Designing a minibinder against a Capnocytophaga SCP domain protein

The target, an SCP domain-containing protein from Capnocytophaga: MMKKLFFLFLALLSLQCSKSQDSETTGSSSNKMLTLINQQRQKGCNCGSNYFKPVPPVKWNKTIEKVAKAHSDDMLKRNELTHYSKNGQDPGRRLTNAGYKWATWAENVAMGQQNEEEAMKSWLESPLHCANIMNAQVTEVGVARSGKYWTQLFAAPYP

The starting binder, 89 residues long: MPRMIIIVRNNGETLVVYRHPDGYYTIATMTPNGNPDPGQQFGFRPDDDDDDDDDDDDDDDDEEERERRERFEEFVRRRLELFLDQRRR

This is the structural model for those sequences.
């Protein structure tokens, strides 16, 4: 069995896994990010030295996505990586102002990652960001990019 | 005004738990200069203490709410452990 054939076989297998792009009205970036998030949540994760067991998948939420986009736009406009809006509001206030009544939330931000895979890898390699992704209390997510700035916002609605 | 109720320092970073006037909590990290750590933040809204004082609240939801609160408290504890276990790079 030749090692060269083994490489070609692996490349072909990776190509066969890319069926997710053909269908929905959901943007391909939101589909990709949701898939990456839920793949990780389903597997569990070592966040630094601490293991987080598998948790239920989250659902995409358009209101949360809009909040994440507005925050990424704000960070780009101010050239500042921060969780706080120009008026000092935290992510919970931003969600409330958008009409999302939350019981809990968690936010990751990033600057400079080129795509969804890089942003996820960066967050997962950081123990505190990883813990936000593996949070068992959140049920919904929205992620958005503006220029080099990313906002990944998880939440659960208040019952 | 939010109140700092827990302050933990590690390797020049600070983790702060705030209680807000509206009865919710946030957890933030700060750089050595007191600026918010740009990477992550977390918030939690328990039931208000006054709202939990209705005398006949023996709904099934009360046990679920207690369990949710306990899981949240464990998550906060684990997050504090992650923060304390970090090495600065």
């Amino acid at each position: 069995m030749m090692k060269k054939l083994f490489f070609l076989f692996l490349a072909l297998l990776s190509l066969q896994c890319s069926k997710s792009q053909d269908s929905e009205t959901t943007g391909s970036s939101s589909n990709k990010m949701l898939t990456l998030i839920n793949q990780q949540r389903q597997k569990g994760c070592n966040c630094g030295s601490n293991y987080f067991k598998p948790v239920p998948p989250v659902k995409w939420n358009k209101t949360i996505e809009k909040v994440a986009k507005a925050h990424s736009d704000d960070m780009l406009k101010r050239n500042e990586l921060t969780h706080y809006s120009k008026n000092g509001q935290d992510p919970g206030r931003r969600l409330t102002n958008a009409g999302y009544k939350w019981a809990t939330w968690a936010e990751n931000v990033a600057m400079g990652q080129q795509n969804e895979e890089e942003a996820m890898k960066s967050w997962l390699e950081s123990p505190l960001h990883c813990a936000n992704i593996m949070n068992a209390q959140v049920t919904e997510v929205g992620v958005a990019r503006s220029g080099k700035y990313w906002t990944q916002l998880f939440a659960a609605p208040y019952p | 005004m939010p109140r700092m109720i827990i302050i933990v320092r590690n390797n020049g970073e600070t983790l702060v738990v705030y209680r807000h006037p509206d009865g919710y909590y946030t957890i933030a990290t700060m750089t050595p200069n007191g600026n918010p750590d740009p990477g992550q933040q977390f918030g939690f809204r328990p039931d208000d203490d006054d709202d939990d004082d209705d005398d006949d609240d023996d709904d099934d939801d009360d046990e679920e709410e207690r369990e949710r609160r306990e899981r949240f408290e464990e998550f906060v504890r684990r997050r504090l452990e992650l923060f304390l276990d970090q090495r600065r790079r």

The site centers on a target strand running from W102 to V109. The binder's fourth strand pairs with it, backbone to backbone, through Q41, G43 and R45. On one side, binder D22, Y24, T26 and P36 meet target Y84, D90, R93, W102 and W105. On the other, the binder's helix lies against target N50, F52, P127, L128 and N132.

All structures and outcomes here are a computer model's predictions, not laboratory measurements. Each variant is made from the best design so far, the incumbent, and compared with it. Every change is in the binder.

Variant 1. D85N scores level with the incumbent and is not kept. Binder D85, on the helix, hydrogen-bonds to target S49, whereas the uncharged asparagine only brushes S49 and N50. The binder also loses the F75 contact with target N135 and the R78 bond to target Y51, while its Y24 settles against target D90. The S49 bond appears dispensable.

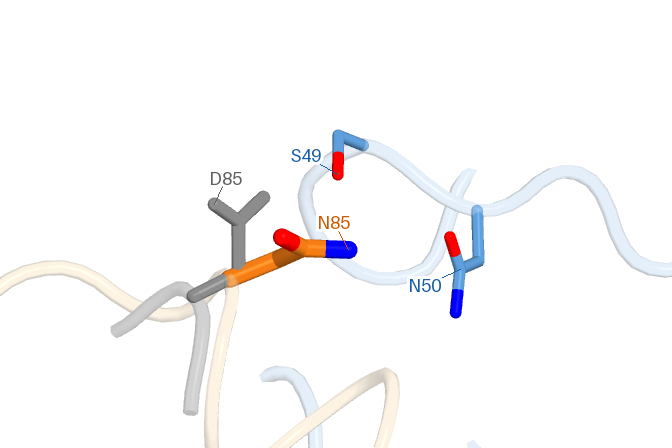
D85N beside target S49 and N50, with the old side chain in gray, the new one in orange and target residues in blue. Dashes in these pictures mark polar contacts in a single prediction; the discussion ignores those that don't recur across predictions.

Variant 2. H20K+G39Y+D47G scores below the incumbent. The variant has no reliable bound structure, so its contacts cannot be read. In the incumbent, binder H20 and D47 merely graze target D90 and Y158, but loop residue G39 makes a backbone hydrogen bond to target H129. Tyrosine needs more room than glycine and allows fewer backbone shapes, which makes G39Y a plausible but unproven cause.

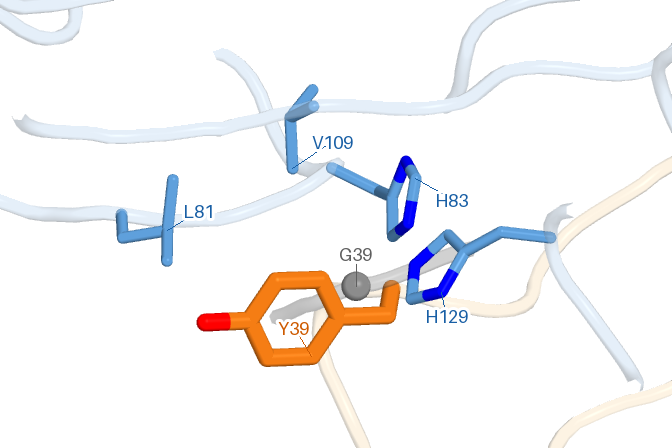
G39Y with target L81, H83, V109 and H129.

Variant 3. G43D+R68N+F72Y+R79H is predicted to diminish binding, and the model cannot place it with confidence. Binder G43 lies in the paired strand, bonded through its backbone to target T104 and W105, where a charged side chain may be hard to accommodate. On the helix, R79H replaces the residue that bonds to target N132, while R68 and F72 make only glancing contacts. The effects cannot be separated.

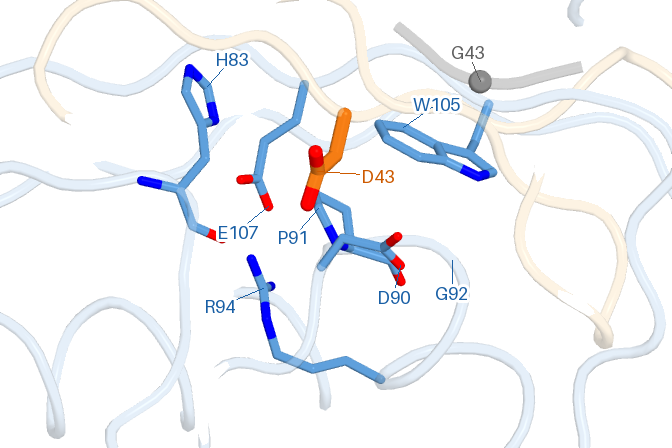
G43D, laid onto the incumbent's pose, near target D90, P91, W105 and E107.

Variant 4. P38F+R45F+R78W scores below the incumbent. No dependable complex emerges. Binder P38 rests on target L81; R45 bonds to the backbone of target W102 and lies against W102, A103 and Y158; R78 bonds to the backbone of target Y51 beside F52. Aromatic rings at all three positions add bulk and remove two flexible hydrogen-bond donors, either of which could matter.

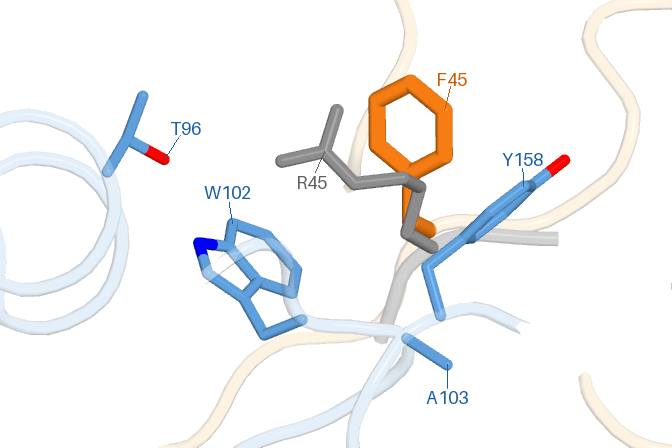
R45F with target T96, W102, A103 and Y158.

Variant 5. R45S+L82T leaves predicted binding essentially unchanged, and the incumbent stays. Binder S45 keeps the backbone pairing with target A103 and the contact with W102, though it no longer reaches Y158. On the helix, T82 gives up leucine's contacts with target C47 and F52, retains P127 and L128, and hydrogen-bonds to N50. Smaller side chains thus seem tolerable at both positions, at least together.

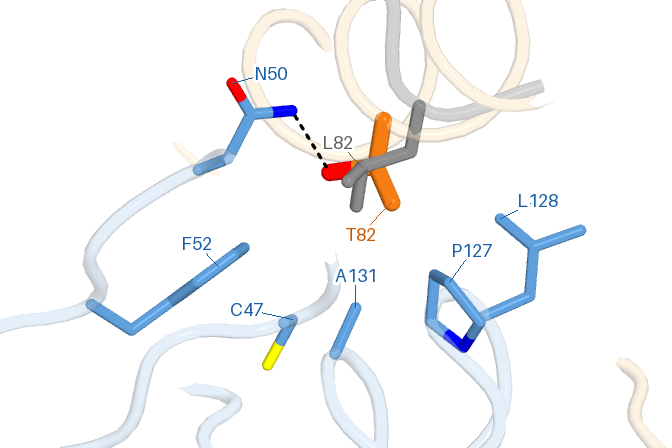
L82T among target C47, N50, F52, P127 and L128.

Variant 6. Q41V+F44Y+R68N scores on a par with the incumbent and is set aside. Binder V41 preserves the strand pairing with target E107 and the packing on H83 and W105, trading hydrogen bonds to H83 and Y84 for contact with P91. Binder Y44 remains peripheral, and N68 has no lasting target contact. Position 41 apparently need not be polar.

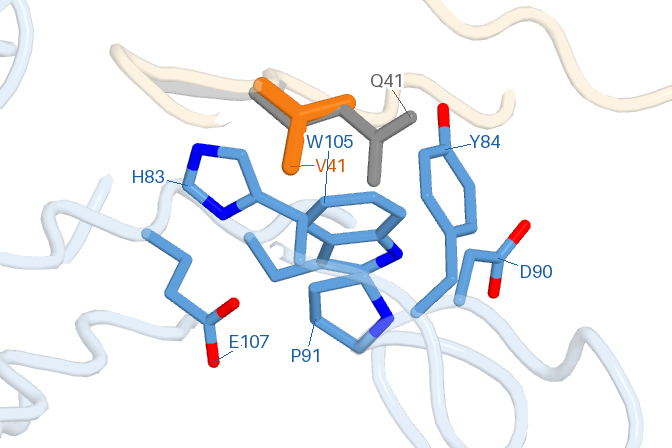
Q41V with target H83, Y84, P91, W105 and E107.

Variant 7. F83Y alone is predicted to diminish binding. Binder F83, on the helix, only just reaches target L128, yet one added hydroxyl leaves the model unsure of the complex. So faint a contact does not explain the result. The ring may occupy a snug, nonpolar space that also helps position the helix.

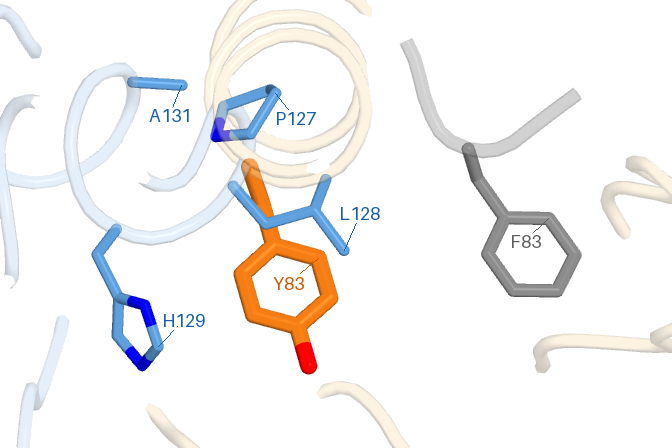
F83Y, laid onto the incumbent's pose, near target P127, L128, H129 and A131.

Variant 8. D22S+F83L falls below the incumbent in score, without a trustworthy bound structure. Binder D22, in a loop, forms a salt bridge with target R93 that neutral serine cannot reproduce. Leucine at binder position 83 stays nonpolar but lacks the ring. Either change could be responsible, although both replacements for F83 now belong to lower-scoring variants.

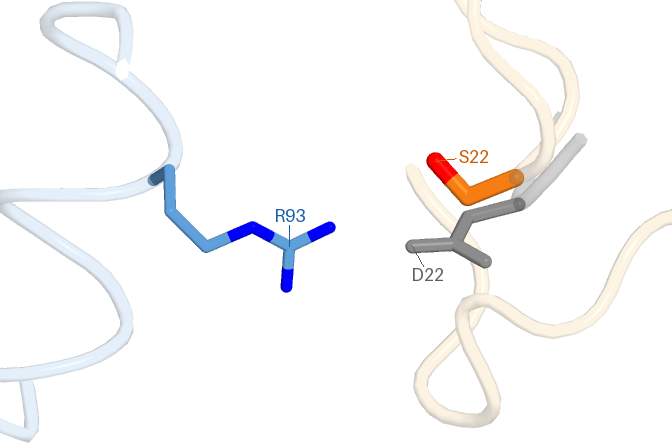
D22S opposite target R93.

Variant 9. Q41M is predicted to boost binding and becomes the incumbent. Glutamine's hydrogen bonds to target H83 and Y84 disappear, but methionine packs against H83, Y84, D90, P91 and W105 while keeping the backbone pairing with E107. This largely aromatic pocket seems to suit a long, flexible, nonpolar side chain. The shorter valine of variant 6 packs on neither Y84 nor D90, which may explain why it brings no gain.

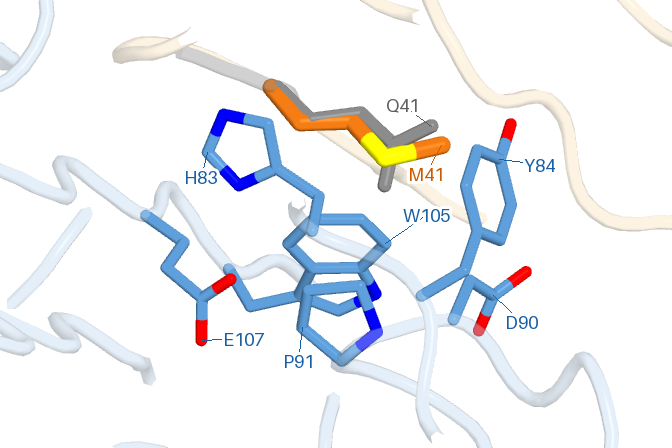
Q41M surrounded by target H83, Y84, D90, P91 and W105.

Variant 10. G39D+R45A+F75H scores far below the incumbent, and its placement on the target is uncertain. In the incumbent, the backbone of binder G39 bonds to both target H83 and H129, while F75 has no consistent target contact. Since variant 5 tolerates a short residue at 45, suspicion falls more on the lost glycine, as in variant 2, or on a polar histidine at 75 unsettling the binder itself.

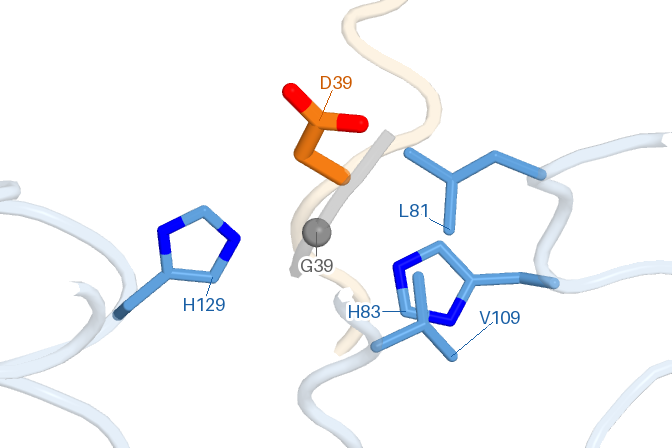
G39D with target L81, H83, V109 and H129.

Variant 11. P38N+D85N makes no appreciable difference to predicted binding and is not carried forward. Binder N38 rests on target L81 just as proline does, so this loop position seems to accept a small polar residue. Binder N85 again gives up the bond to target S49 at no evident cost.

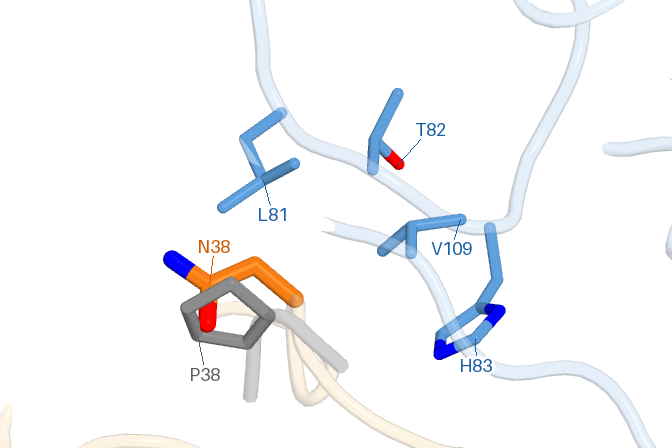
P38N beside target L81, T82, H83 and V109.

Variant 12. F42M+F75L scores above the incumbent and replaces it. In the paired strand, binder M42 packs on target A106, as phenylalanine does. On the helix, L75 makes only a faint new contact with target Q137. The contacts do little to explain the gain; two slimmer nonpolar side chains may simply let the strand and helix sit more comfortably.

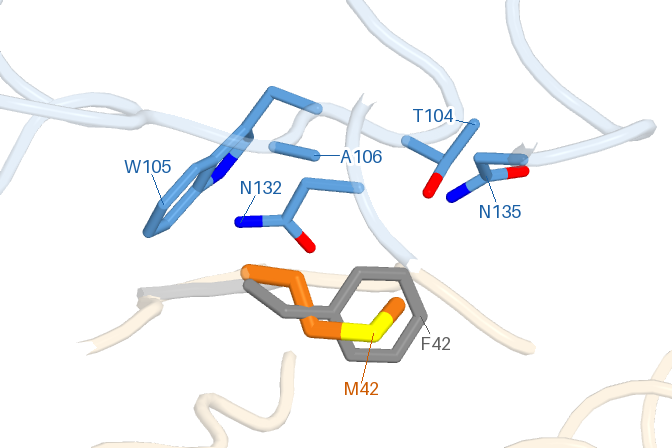
F42M with target W105, A106, N132 and N135.

Variant 13. H20Y+Y24W is predicted to diminish binding sharply. Binder Y20 gains a hydrogen bond to target D90, while W24 loses the one that Y24 makes to the same residue. The tryptophan still packs on target D90 and W102 and now reaches W105. This exchange hardly accounts for so large a drop. The bigger rings may crowd the area, or the bond from position 24 may be the better placed one.

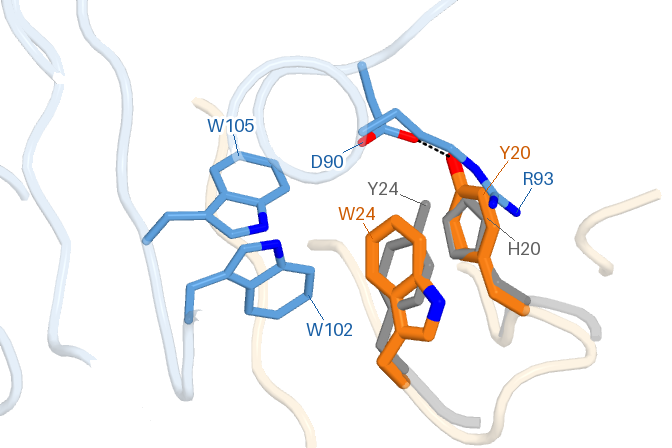
Y24W and H20Y with target D90, R93, W102 and W105.

Variant 14. D48S+D49P scores above the incumbent, and both changes are kept. They lie in the binder's acidic loop after the paired strand. Binder D48 packs on target Y158 and bonds to it through the backbone, whereas S48 only skims it; P49 now packs on Y158, where D49 has no stable contact. Proline sits well against aromatic rings and stiffens loops, and shedding negative charge may also help.

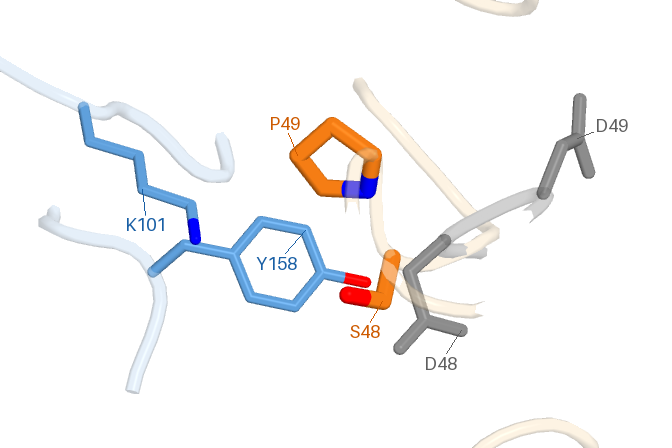
D48S and D49P near target K101 and Y158.

Variant 15. P38D+Q40P+M42I is predicted to boost binding and takes over as incumbent. Binder P40 packs on target H129 as well as L128, and binder R79 gains a bond to the L128 backbone. Elsewhere contacts thin out: D38 loses proline's packing on target L81, H83 and V109 and its bond to H129, I42 only grazes target A106 and its neighbors, and binder L82 leaves target C47. Proline at 40 may hold the loop in shape and isoleucine favors strands, but no single change can be credited.

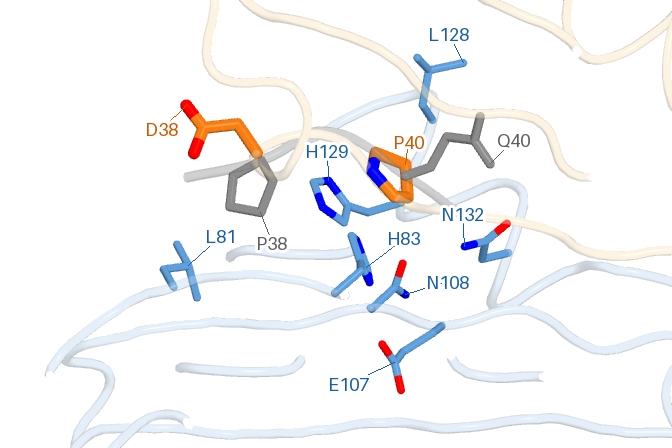
Q40P and P38D with target L81, H83, L128 and H129.

Variant 16. D37T+F44Y+R79Y+L82V scores above the incumbent and succeeds it. Binder R79 contacts target L128 and N132; Y79 instead packs on A131 and N132, bonding to both backbones and to the N132 side chain. Binder V82 keeps target N50, F52 and L128 and adds P127, while T37 and Y44 match their predecessors' contacts. Binder P40 and I42 also close in on target N132, and D38 regains the backbone bond to H129. A tighter fit around N132 is a reasonable inference, though no change is isolated.

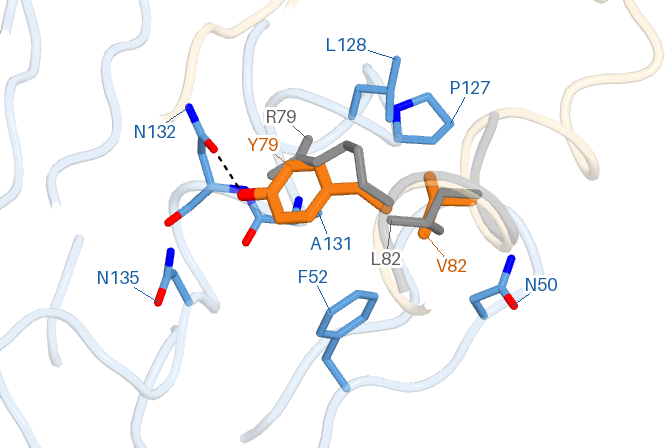
L82V and R79Y with target N50, F52, P127, L128, A131 and N132.

Variant 17. I42F+R68F scores below the incumbent and is dropped. Binder F42 packs on target A106 instead of N132. In the incumbent, binder R68 both packs on and hydrogen-bonds to target Y158; F68 lies against target A103 instead. Despite new contacts from binder M41 and R45, Y79 loses its bonds to the backbone of target A131 and N132, and binder R71 its bond to target Q137. The added rings may displace the helix.

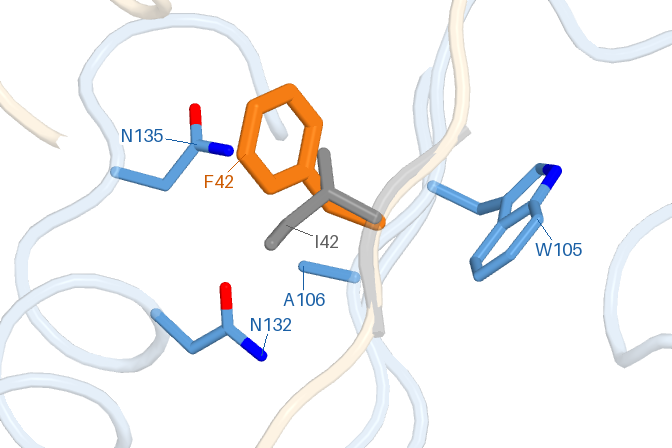
I42F with target W105, A106, N132 and N135.

The best design is variant 16, which scores far above the start and has a confidently predicted interface. It carries D37T+P38D+Q40P+Q41M+F42I+F44Y+D48S+D49P+F75L+R79Y+L82V.

Its sequence: MPRMIIIVRNNGETLVVYRHPDGYYTIATMTPNGNPTDGPMIGYRPDSPDDDDDDDDDDDDDEEERERRERFEELVRRYLEVFLDQRRR

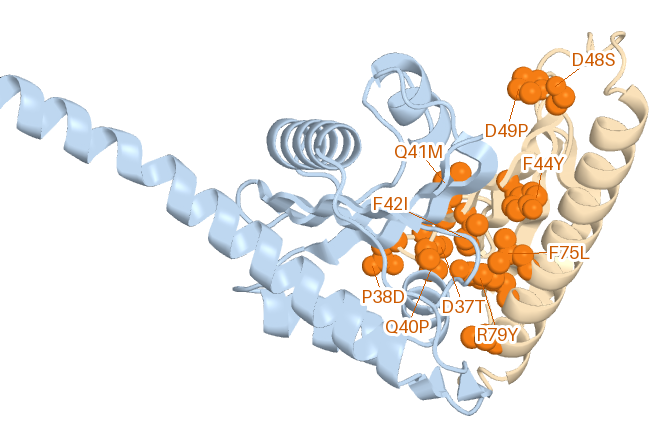
The final complex, with the target in pale blue, the binder in pale orange and side chains that differ from the start as orange spheres.

Against this target, the predictions favor a binder strand that pairs with target A103, W105 and E107 through binder positions 45, 43 and 41. The clearest side-chain preference, shown by a single change, is methionine at 41, filling the pocket formed by target H83, Y84, D90 and W105. The best design keeps glycine at binder positions 39 and 43, an acid at 22 opposite target R93, and tyrosine at 24 against target D90, R93 and W102.

Other preferences rest on combined changes. In the binder they are proline at 40 over target L128 and H129, serine and proline at 48 and 49 near target Y158, and aliphatic residues at 42 and 75. Along the helix, they are arginine at 68 for target Y158, tyrosine at 79 for target A131 and N132, and a compact nonpolar residue at 82 among target F52, P127 and L128. Binder positions 38, 45 and 85 seem to accept small polar residues.

The predictions argue against tyrosine in place of binder F83 and, less directly, against replacing either glycine, removing the charge at 22, enlarging 20 and 24 together, or putting aromatic rings at both 42 and 68. They favor a close fit around the paired strand over added bulk.